# Exploring a minibinder's interface with a MarR family regulator

The target is a MarR family winged helix-turn-helix transcriptional regulator from Alteromonadales, and the binder is a 65-residue miniprotein.

Target sequence: MNQFKLVESIFKFMKQFRTRLDEELVLAEIDFSPAFMKILKMVEKIPDCNAQKITSIFEKDKALITRIIKDMVSHELLTQNRDKKDSRVKILCLTDKGIDTLKTFRIIEDKIEKSMVLNISPDDLEIFVNVLNKIRNELS

Starting binder: DDNKSLLQQIFSVIELIAKKELKEIKKQYKEAKASGDDEDEIARLARAISQNKQVLEFLNDYYYN

Modelled complex:
């Protein structure tokens, strides 16, 4: 398969995934952008998470990240508290609503993943994962 | 790594492919513009740049490894 067909297949897959994700978010009454989900995961996983740690991982400028965090706080997904050791640093924590929202995102991801493989044999899935690993190794 | 979902594995590879493709296409685009190549080829390269950028922007907003 030539390079054009592989890249075009990737664009089609990504478009279909985004469409399905948007449909599931509407059904779950989640009107937040996917960036909110990434930040929820980061706050859950990174100890003493703050805007600087988030900015270092995102390929976006700090002003934009700060605005997104402010929006998430206004939607009651996160809280901000000043770090006792350095009052210039605000520590981010998930609220109960943030935790529930993240759980809902994970249920949606699991639903989409299960539908993707519903009619694919375990043998074909193993071959596919092996091919993914080979591509990753060549491009790393 | 052992606990990565199928979606995470797919997205990590798509990100690598899109980054590599974007780097190569940008080079071809600059060379085509400099040499005054066929307008259809320049347009094709510009469209490919935009498509790879859209994929990478979505992954940057959504995917956390």
């Amino acid at each position: 398969m030539n390079q054009f067909k592989l890249v075009e297949s990737i664009f089609k897959f990504m478009k279909q995934f985004r469409t399905r994700l948007d449909e599931e978010l509407v059904l779950a009454e989640i009107d937040f952008s996917p960036a909110f989900m990434k930040i929820l995961k980061m706050v859950e996983k990174i100890p003493d998470c703050n805007a600087q740690k988030i900015t270092s991982i995102f390929e976006k400028d700090k002003a934009l990240i700060t605005r997104i965090i402010k929006d998430m706080v206004s939607h009651e997904l996160l809280t901000q508290n000043r770090d006792k050791k350095d009052s210039r640093v605000k520590i981010l924590c998930l609220t109960d609503k943030g935790i529930d929202t993240l759980k809902t995102f994970r249920i949606i991801e699991d639903k989409i993943e299960k539908s993707m493989v519903l009619n694919i044999s375990p043998d074909d899935l193993e071959i596919f994962v092996n091919v993914l690993n080979k591509i990753r190794n060549e491009l790393s | 790594d052992d606990n990565k979902s199928l979606l995470q594995q797919i997205f990590s590879v798509i990100e690598l492919i899109a980054k590599k493709e974007l780097k190569e296409i940008k080079k071809q685009y600059k060379e085509a513009k400099a040499s005054g190549d066929d307008e259809d080829e320049i347009a094709r390269l510009a469209r490919a740049i935009s498509q790879n950028k859209q994929v990478l922007e979505f992954l940057n907003d959504y995917y956390y490894n």

Every structure and binding outcome here comes from computation, not experiment.

The binder lays two helices against the target. Its first helix meets a largely hydrophobic surface that includes target I10, F13, F17, F128, L132 and L139. Its second runs across target F11 and M14, ending in a short tail beside target K38, M42 and I57. Each mutant is made from the running best and compared with it, beginning with this design.

## L59R

Q: Binder L59, on the second helix, packs against target M14. What happens with arginine here?

A: The mutation is predicted to be severely damaging. Arginine only grazes target M14, and new hydrogen bonds from binder N60 do not compensate. The likely cost is trading a snug hydrophobic contact for a charge that prefers water.

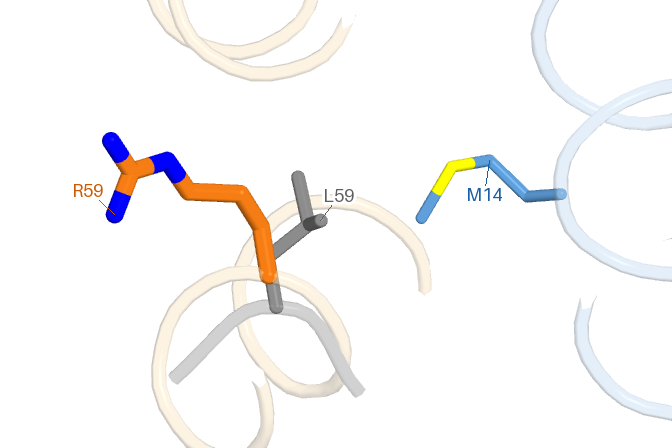
L59R beside target M14, with the old side chain gray, the new one orange and target residues blue. The close-ups each come from a single predicted structure, whose polar contacts are dashed; a bond that most other predictions lack is treated as absent in the text.

## Y64F

Q: In the binder's tail, Y64 rests on target K38, K41, M42, K45 and I57. Does removing its hydroxyl matter?

A: The change is predicted to be neutral, so tyrosine stays. Phenylalanine keeps those contacts and adds target I46, suggesting that the hydroxyl contributes little.

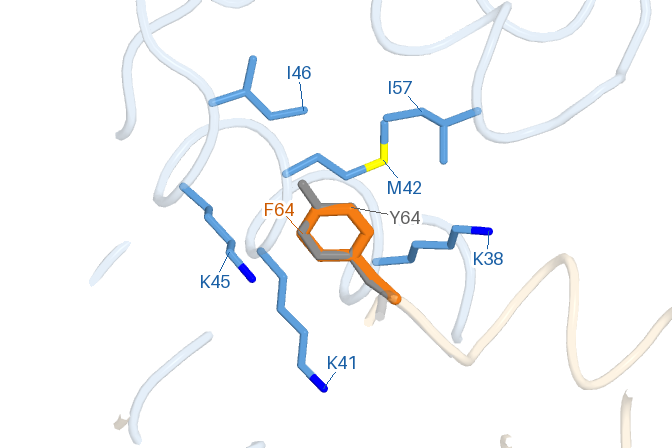
Y64F among target K38, K41, M42, K45, I46 and I57.

## Y62F

Q: Binder Y62 ends the second helix, touching target F17, L21 and P34 and hydrogen-bonding to target E109. How does phenylalanine compare?

A: It is predicted to be tolerated, with no gain. The ring keeps its hydrophobic partners and exchanges target E109 for F105. The hydrogen bond seems dispensable, perhaps because other contacts offset it.

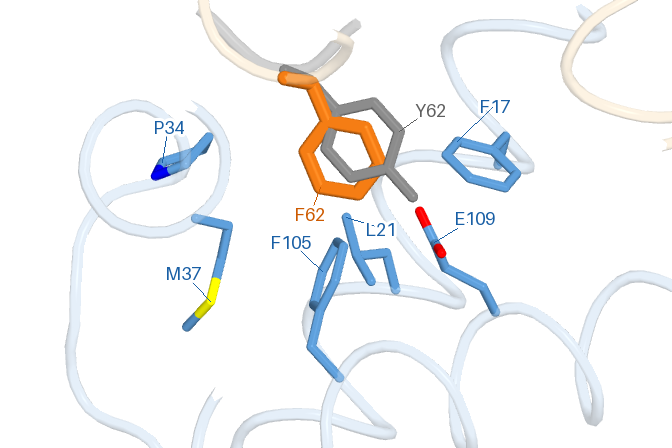
Y62F with target F17, L21, P34, F105 and E109.

## Y64L

Q: What if leucine replaces the Y64 ring that spans target K38, K41, M42, K45 and I57?

A: Predicted affinity is essentially unchanged. Leucine reaches only target K38 and M42, so the ring's wider coverage apparently adds little. The starting design remains the running best.

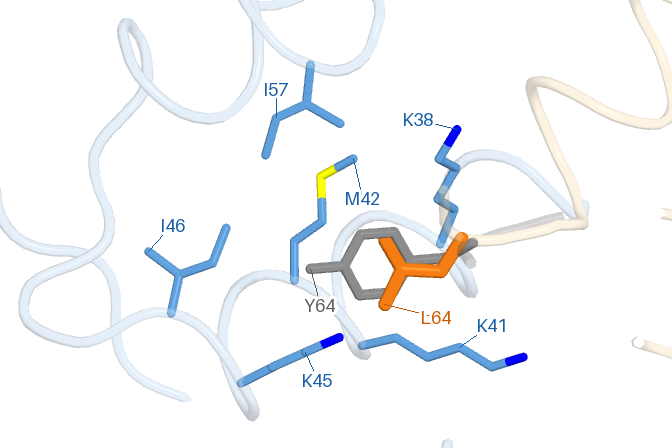
Y64L near target K38, K41, M42, K45 and I57.

## K20R

Q: Binder K20, on the first helix, leans on target L139. Does arginine behave differently?

A: The swap is predicted to be neutral and is not kept. Arginine touches the same leucine, probably because both side chains offer a hydrocarbon stalk beneath their positive charge.

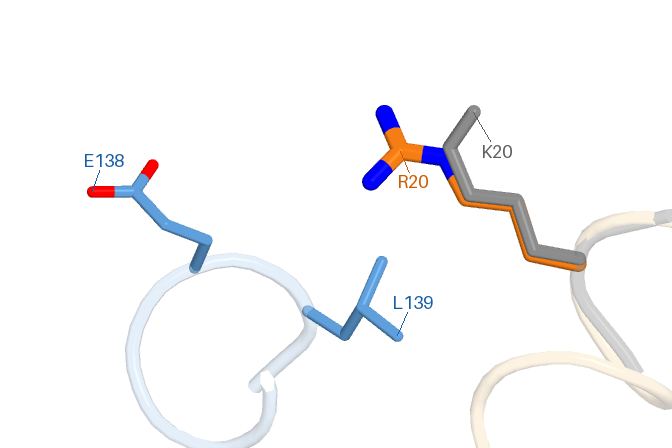
K20R next to target E138 and L139.

## Q51V

Q: On the binder's second helix, Q51 lies against target F11. What does valine do there?

A: Predicted affinity is lower. Valine still touches target F11, so the contacts do not explain the drop. Its short, branched side chain may cover the ring poorly or suit the helix less well.

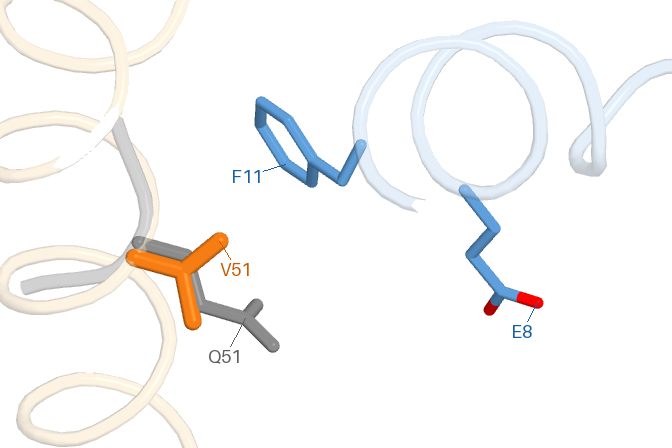
Q51V beside target E8 and F11.

## Q51M

Q: How does methionine fare in place of Q51, against the same target F11?

A: It is predicted to stabilize the complex, and Q51M becomes the running best. Methionine touches target V7 and E8 as well as F11. Binder I25 and R44 pick up target Q3 and F4, while binder N52 leaves target F11. Given the valine result, reach and flexibility probably matter alongside hydrophobicity.

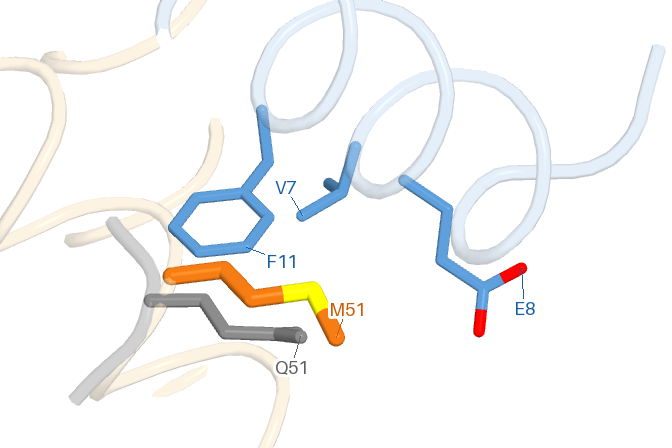
Q51M against target V7, E8 and F11.

## Y64F on the Q51M background

Q: Binder Y64 still sits on target K38, K41, M42, K45 and I57. Does phenylalanine act differently with M51 present?

A: It is again predicted to be neutral. The added contact with target I46 returns without any apparent benefit, and tyrosine stays.

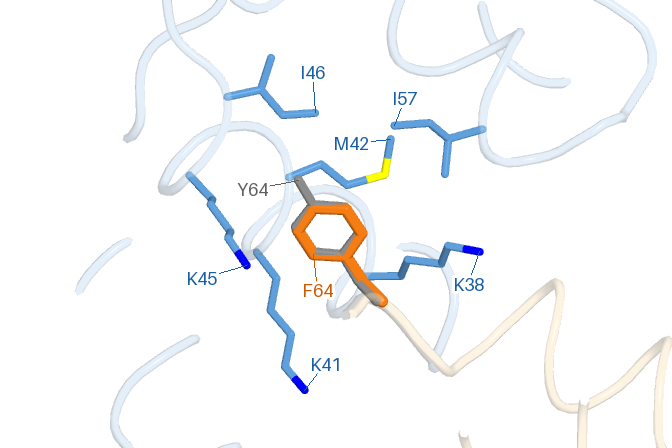
Y64F surrounded by target K38, K41, M42, K45, I46 and I57.

## F58E

Q: Binder F58, on the second helix, covers target M14, F17 and R18. What follows from putting glutamate there?

A: This mutation is predicted to be deleterious. Glutamate forms a salt bridge with target R18 and still touches target M14, but loses target F17. The charge pair is probably a poor exchange for aromatic packing on this mostly nonpolar patch.

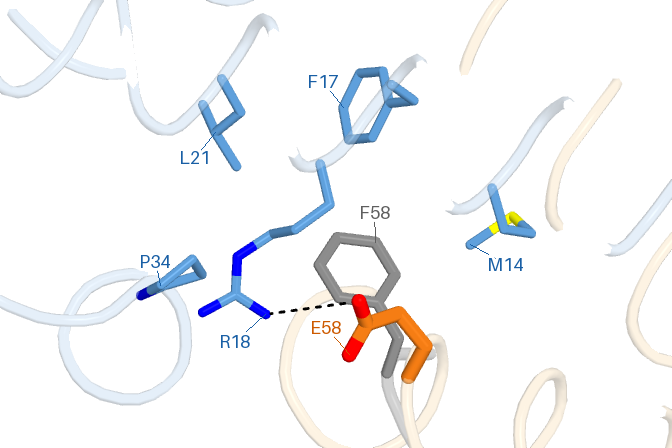
F58E with target M14, F17 and R18.

## A48R

Q: Binder A48, also on the second helix, sits against target F4. How does arginine fit?

A: It is predicted to destabilize the complex. Arginine touches target F4, but binder R44 loses that residue and binder I25 loses target Q3. The larger side chain may push the start of the target's first helix away.

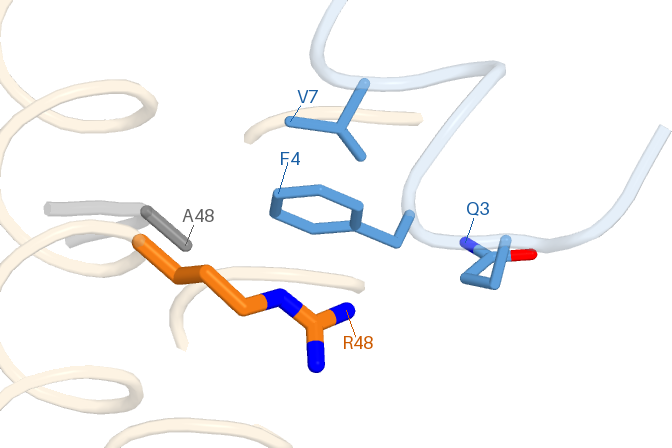
A48R near target Q3, F4 and V7.

## K53E

Q: Binder K53 lies on the second helix with no consistent target contact. What does reversing its charge do?

A: The reversal is predicted to be tolerated, and the running best stands. Glutamate finds no lasting partner either, which likely explains the indifference.

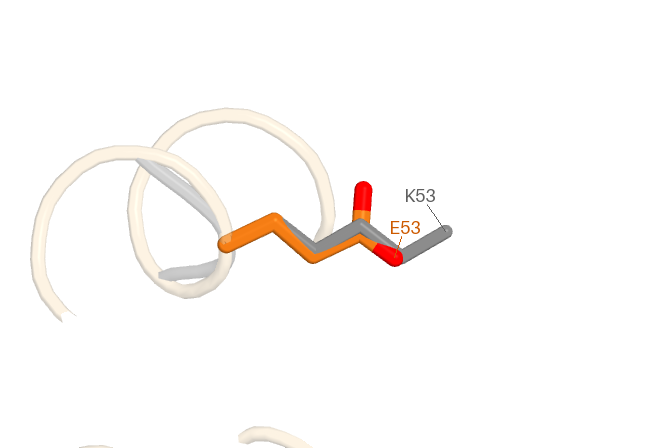
K53E, with no target residue close enough to show.

## L6Y

Q: Early in the binder's first helix, L6 touches target E113 and F128, and its backbone hydrogen-bonds to that glutamate. What does tyrosine change?

A: Predicted affinity stays about level, so leucine remains. Tyrosine preserves the target E113 contacts and trades target F128 for V117, L125 and V129, while binder S5 gains a hydrogen bond to target E113. The two packing arrangements seem comparable.

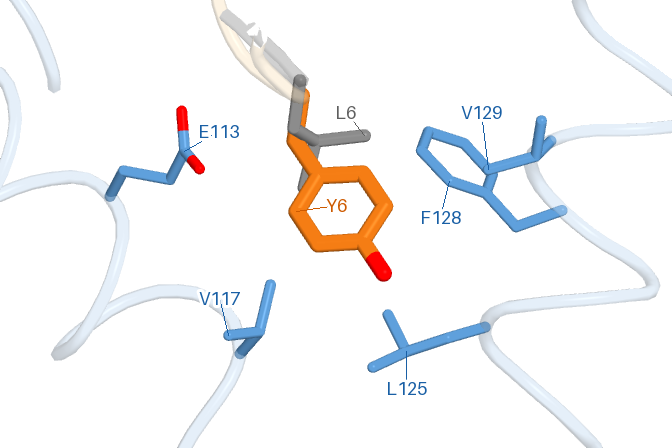
L6Y among target E113, V117, L125, F128 and V129.

## E21L

Q: Binder E21, on the first helix, hydrogen-bonds to target Q3 and touches target V7. What happens with leucine?

A: The mutation is predicted to be advantageous, making Q51M+E21L the running best. Leucine packs on target L6 and V7, and binder Q28 takes over hydrogen bonding to target Q3, though binder I14 slips off target I10. A nonpolar side chain likely suits this greasy spot better than a carboxylate, which is costly to shield from water.

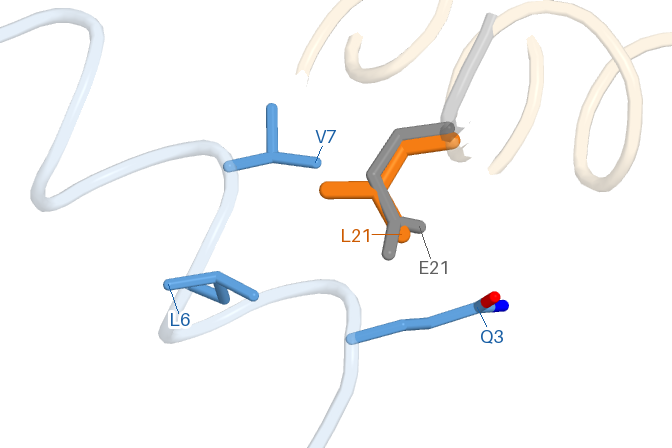
E21L with target Q3, L6 and V7.

## Y64F on the Q51M+E21L background

Q: With L21 also in place, what comes of swapping Y64 for phenylalanine against target K38, K41, M42, K45 and I57?

A: Once more, the swap is predicted to be neutral and is left behind. The ring adds target I46 as before, suggesting that the tail is insensitive to those distant mutations.

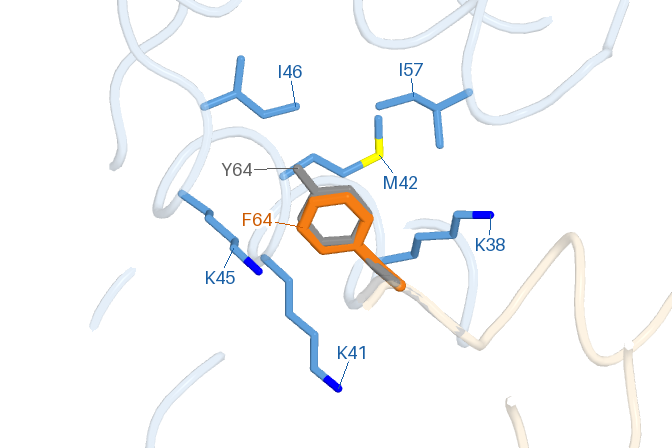
Y64F alongside target K38, K41, M42, K45, I46 and I57.

## I14W

Q: Within the binder's first helix, I14 packs on target F13 and M14. How does tryptophan do?

A: It is predicted to be damaging. Tryptophan gives up both partners and touches target I10 and L132 instead. Its large, rigid ring probably cannot fit the space that isoleucine fills.

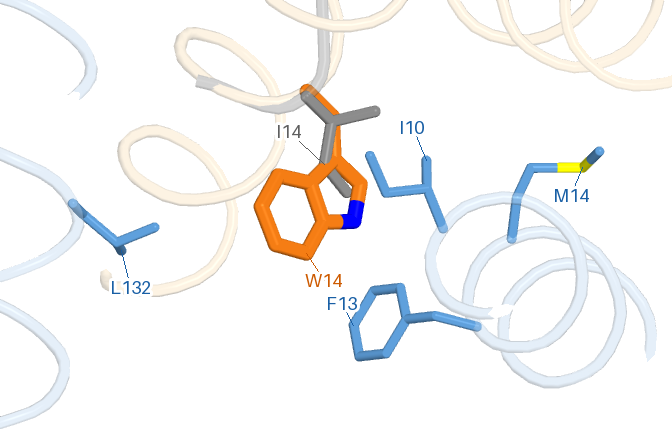
I14W amid target I10, F13, M14 and L132.

## E41D

Q: Binder E41, on the second helix, only brushes target F4. Does shortening it to aspartate matter?

A: Predicted affinity hardly moves, and glutamate stays. Aspartate has no persistent target contact, so the original touch was probably worth little.

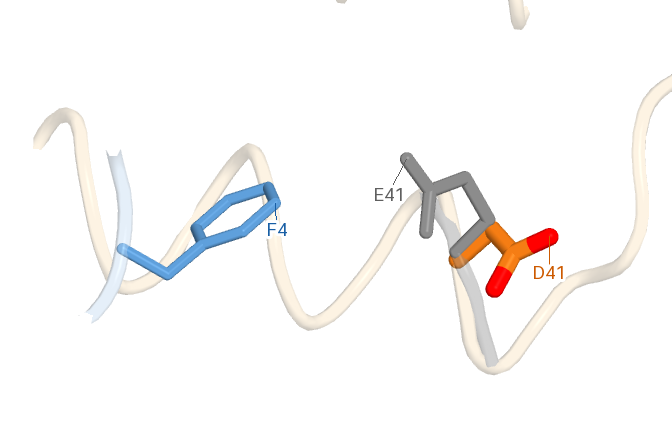
E41D near target F4.

## S5T

Q: Just before the binder's first helix, S5 makes glancing contact with target E113. What does threonine's extra methyl group do?

A: It is predicted to be neutral and is not adopted. Threonine stays just as loosely associated with target E113, apparently giving the methyl little to pack against.

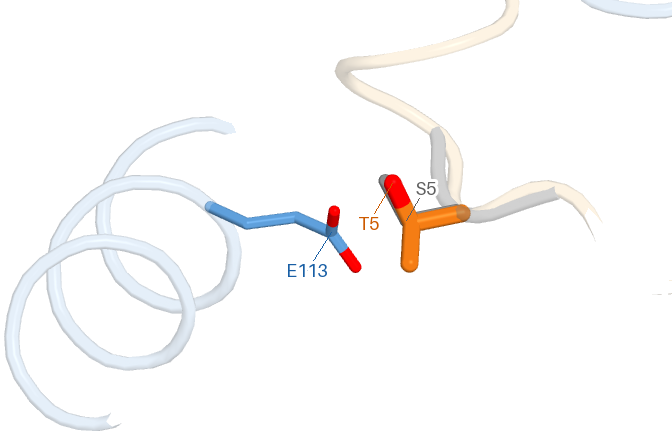
S5T beside target E113.

## I17L

Q: Binder I17, on the first helix, nestles against target I10, I135 and L139. How does its isomer leucine compare?

A: Leucine is predicted to be tolerated, without displacing the running best. It drops target I135 but holds I10 and L139, so similar hydrophobic volume may be enough here.

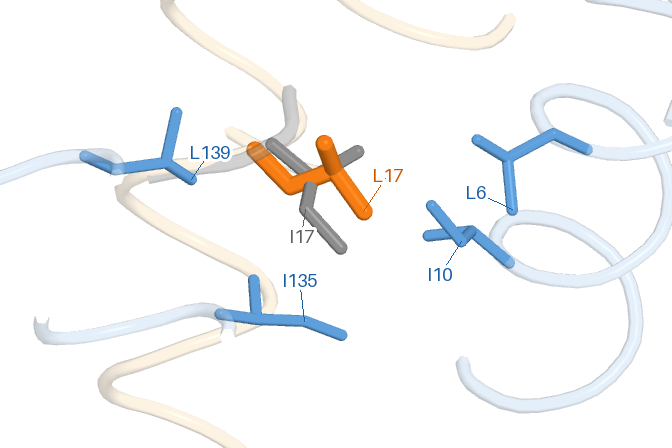
I17L with target L6, I10, I135 and L139.

## I14M

Q: What if methionine replaces binder I14 against target F13 and M14?

A: Predicted affinity is about the same, so isoleucine stays. Methionine keeps target F13 and gains target I10, although it and binder F11 and L59 lose contact with target M14. Its slim, flexible chain presumably adapts where tryptophan cannot.

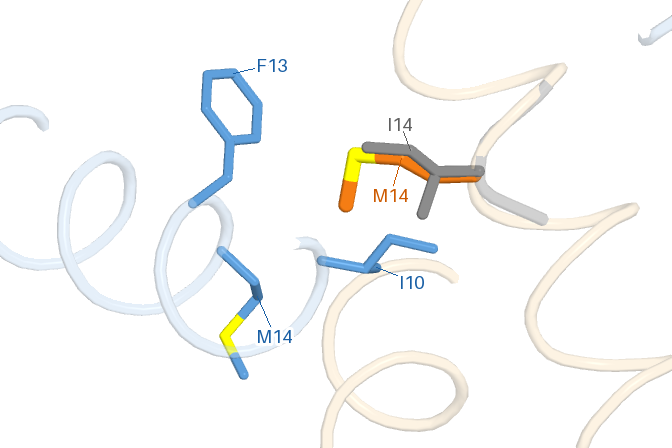
I14M among target I10, F13 and M14.

## The overall best: Q51M+E21L

The best design carries Q51M+E21L, and its predicted affinity is much higher than that of the starting design. Its interface is modelled with confidence.

Final binder: DDNKSLLQQIFSVIELIAKKLLKEIKKQYKEAKASGDDEDEIARLARAISMNKQVLEFLNDYYYN

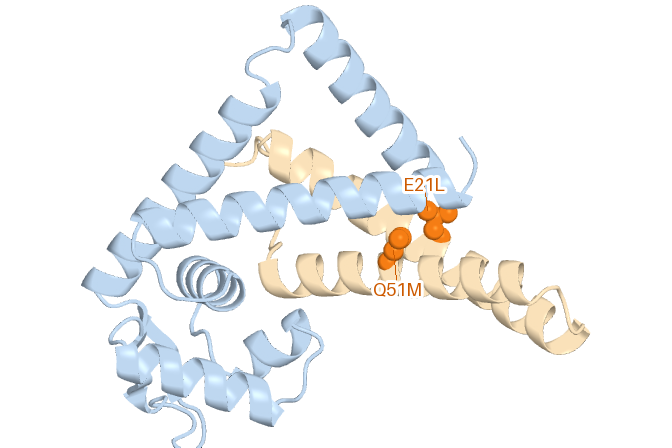
The final complex, with the target pale blue, the binder pale orange and the mutated side chains as orange spheres.

## What this target wants from a binder

The predictions favor hydrophobic coverage along the target's first helix. That means leucine at binder position 21 against target L6 and V7, a long, flexible methionine at 51 over target V7, E8 and F11, and phenylalanine at 58 and leucine at 59 around target M14. Binder positions 14 and 17 suit medium-sized nonpolar residues, while 48 appears to need a small one.

Binder L7, I10, F11, V13 and V55 also pack into the modelled interface, and hydrogen bonds reach target K38, E113 and R136. Those packing positions go unmutated, so their preferences remain open. Binder positions 6, 62 and 64 accept the hydrophobic alternatives tried, and the swaps at 5, 20, 41 and 53 make little predicted difference.

The predictions argue against arginine at binder 48 and especially 59, glutamate at 58 even with its salt bridge, valine at 51 and tryptophan at 14. Overall, they favor nonpolar side chains whose length and shape match the target's surface.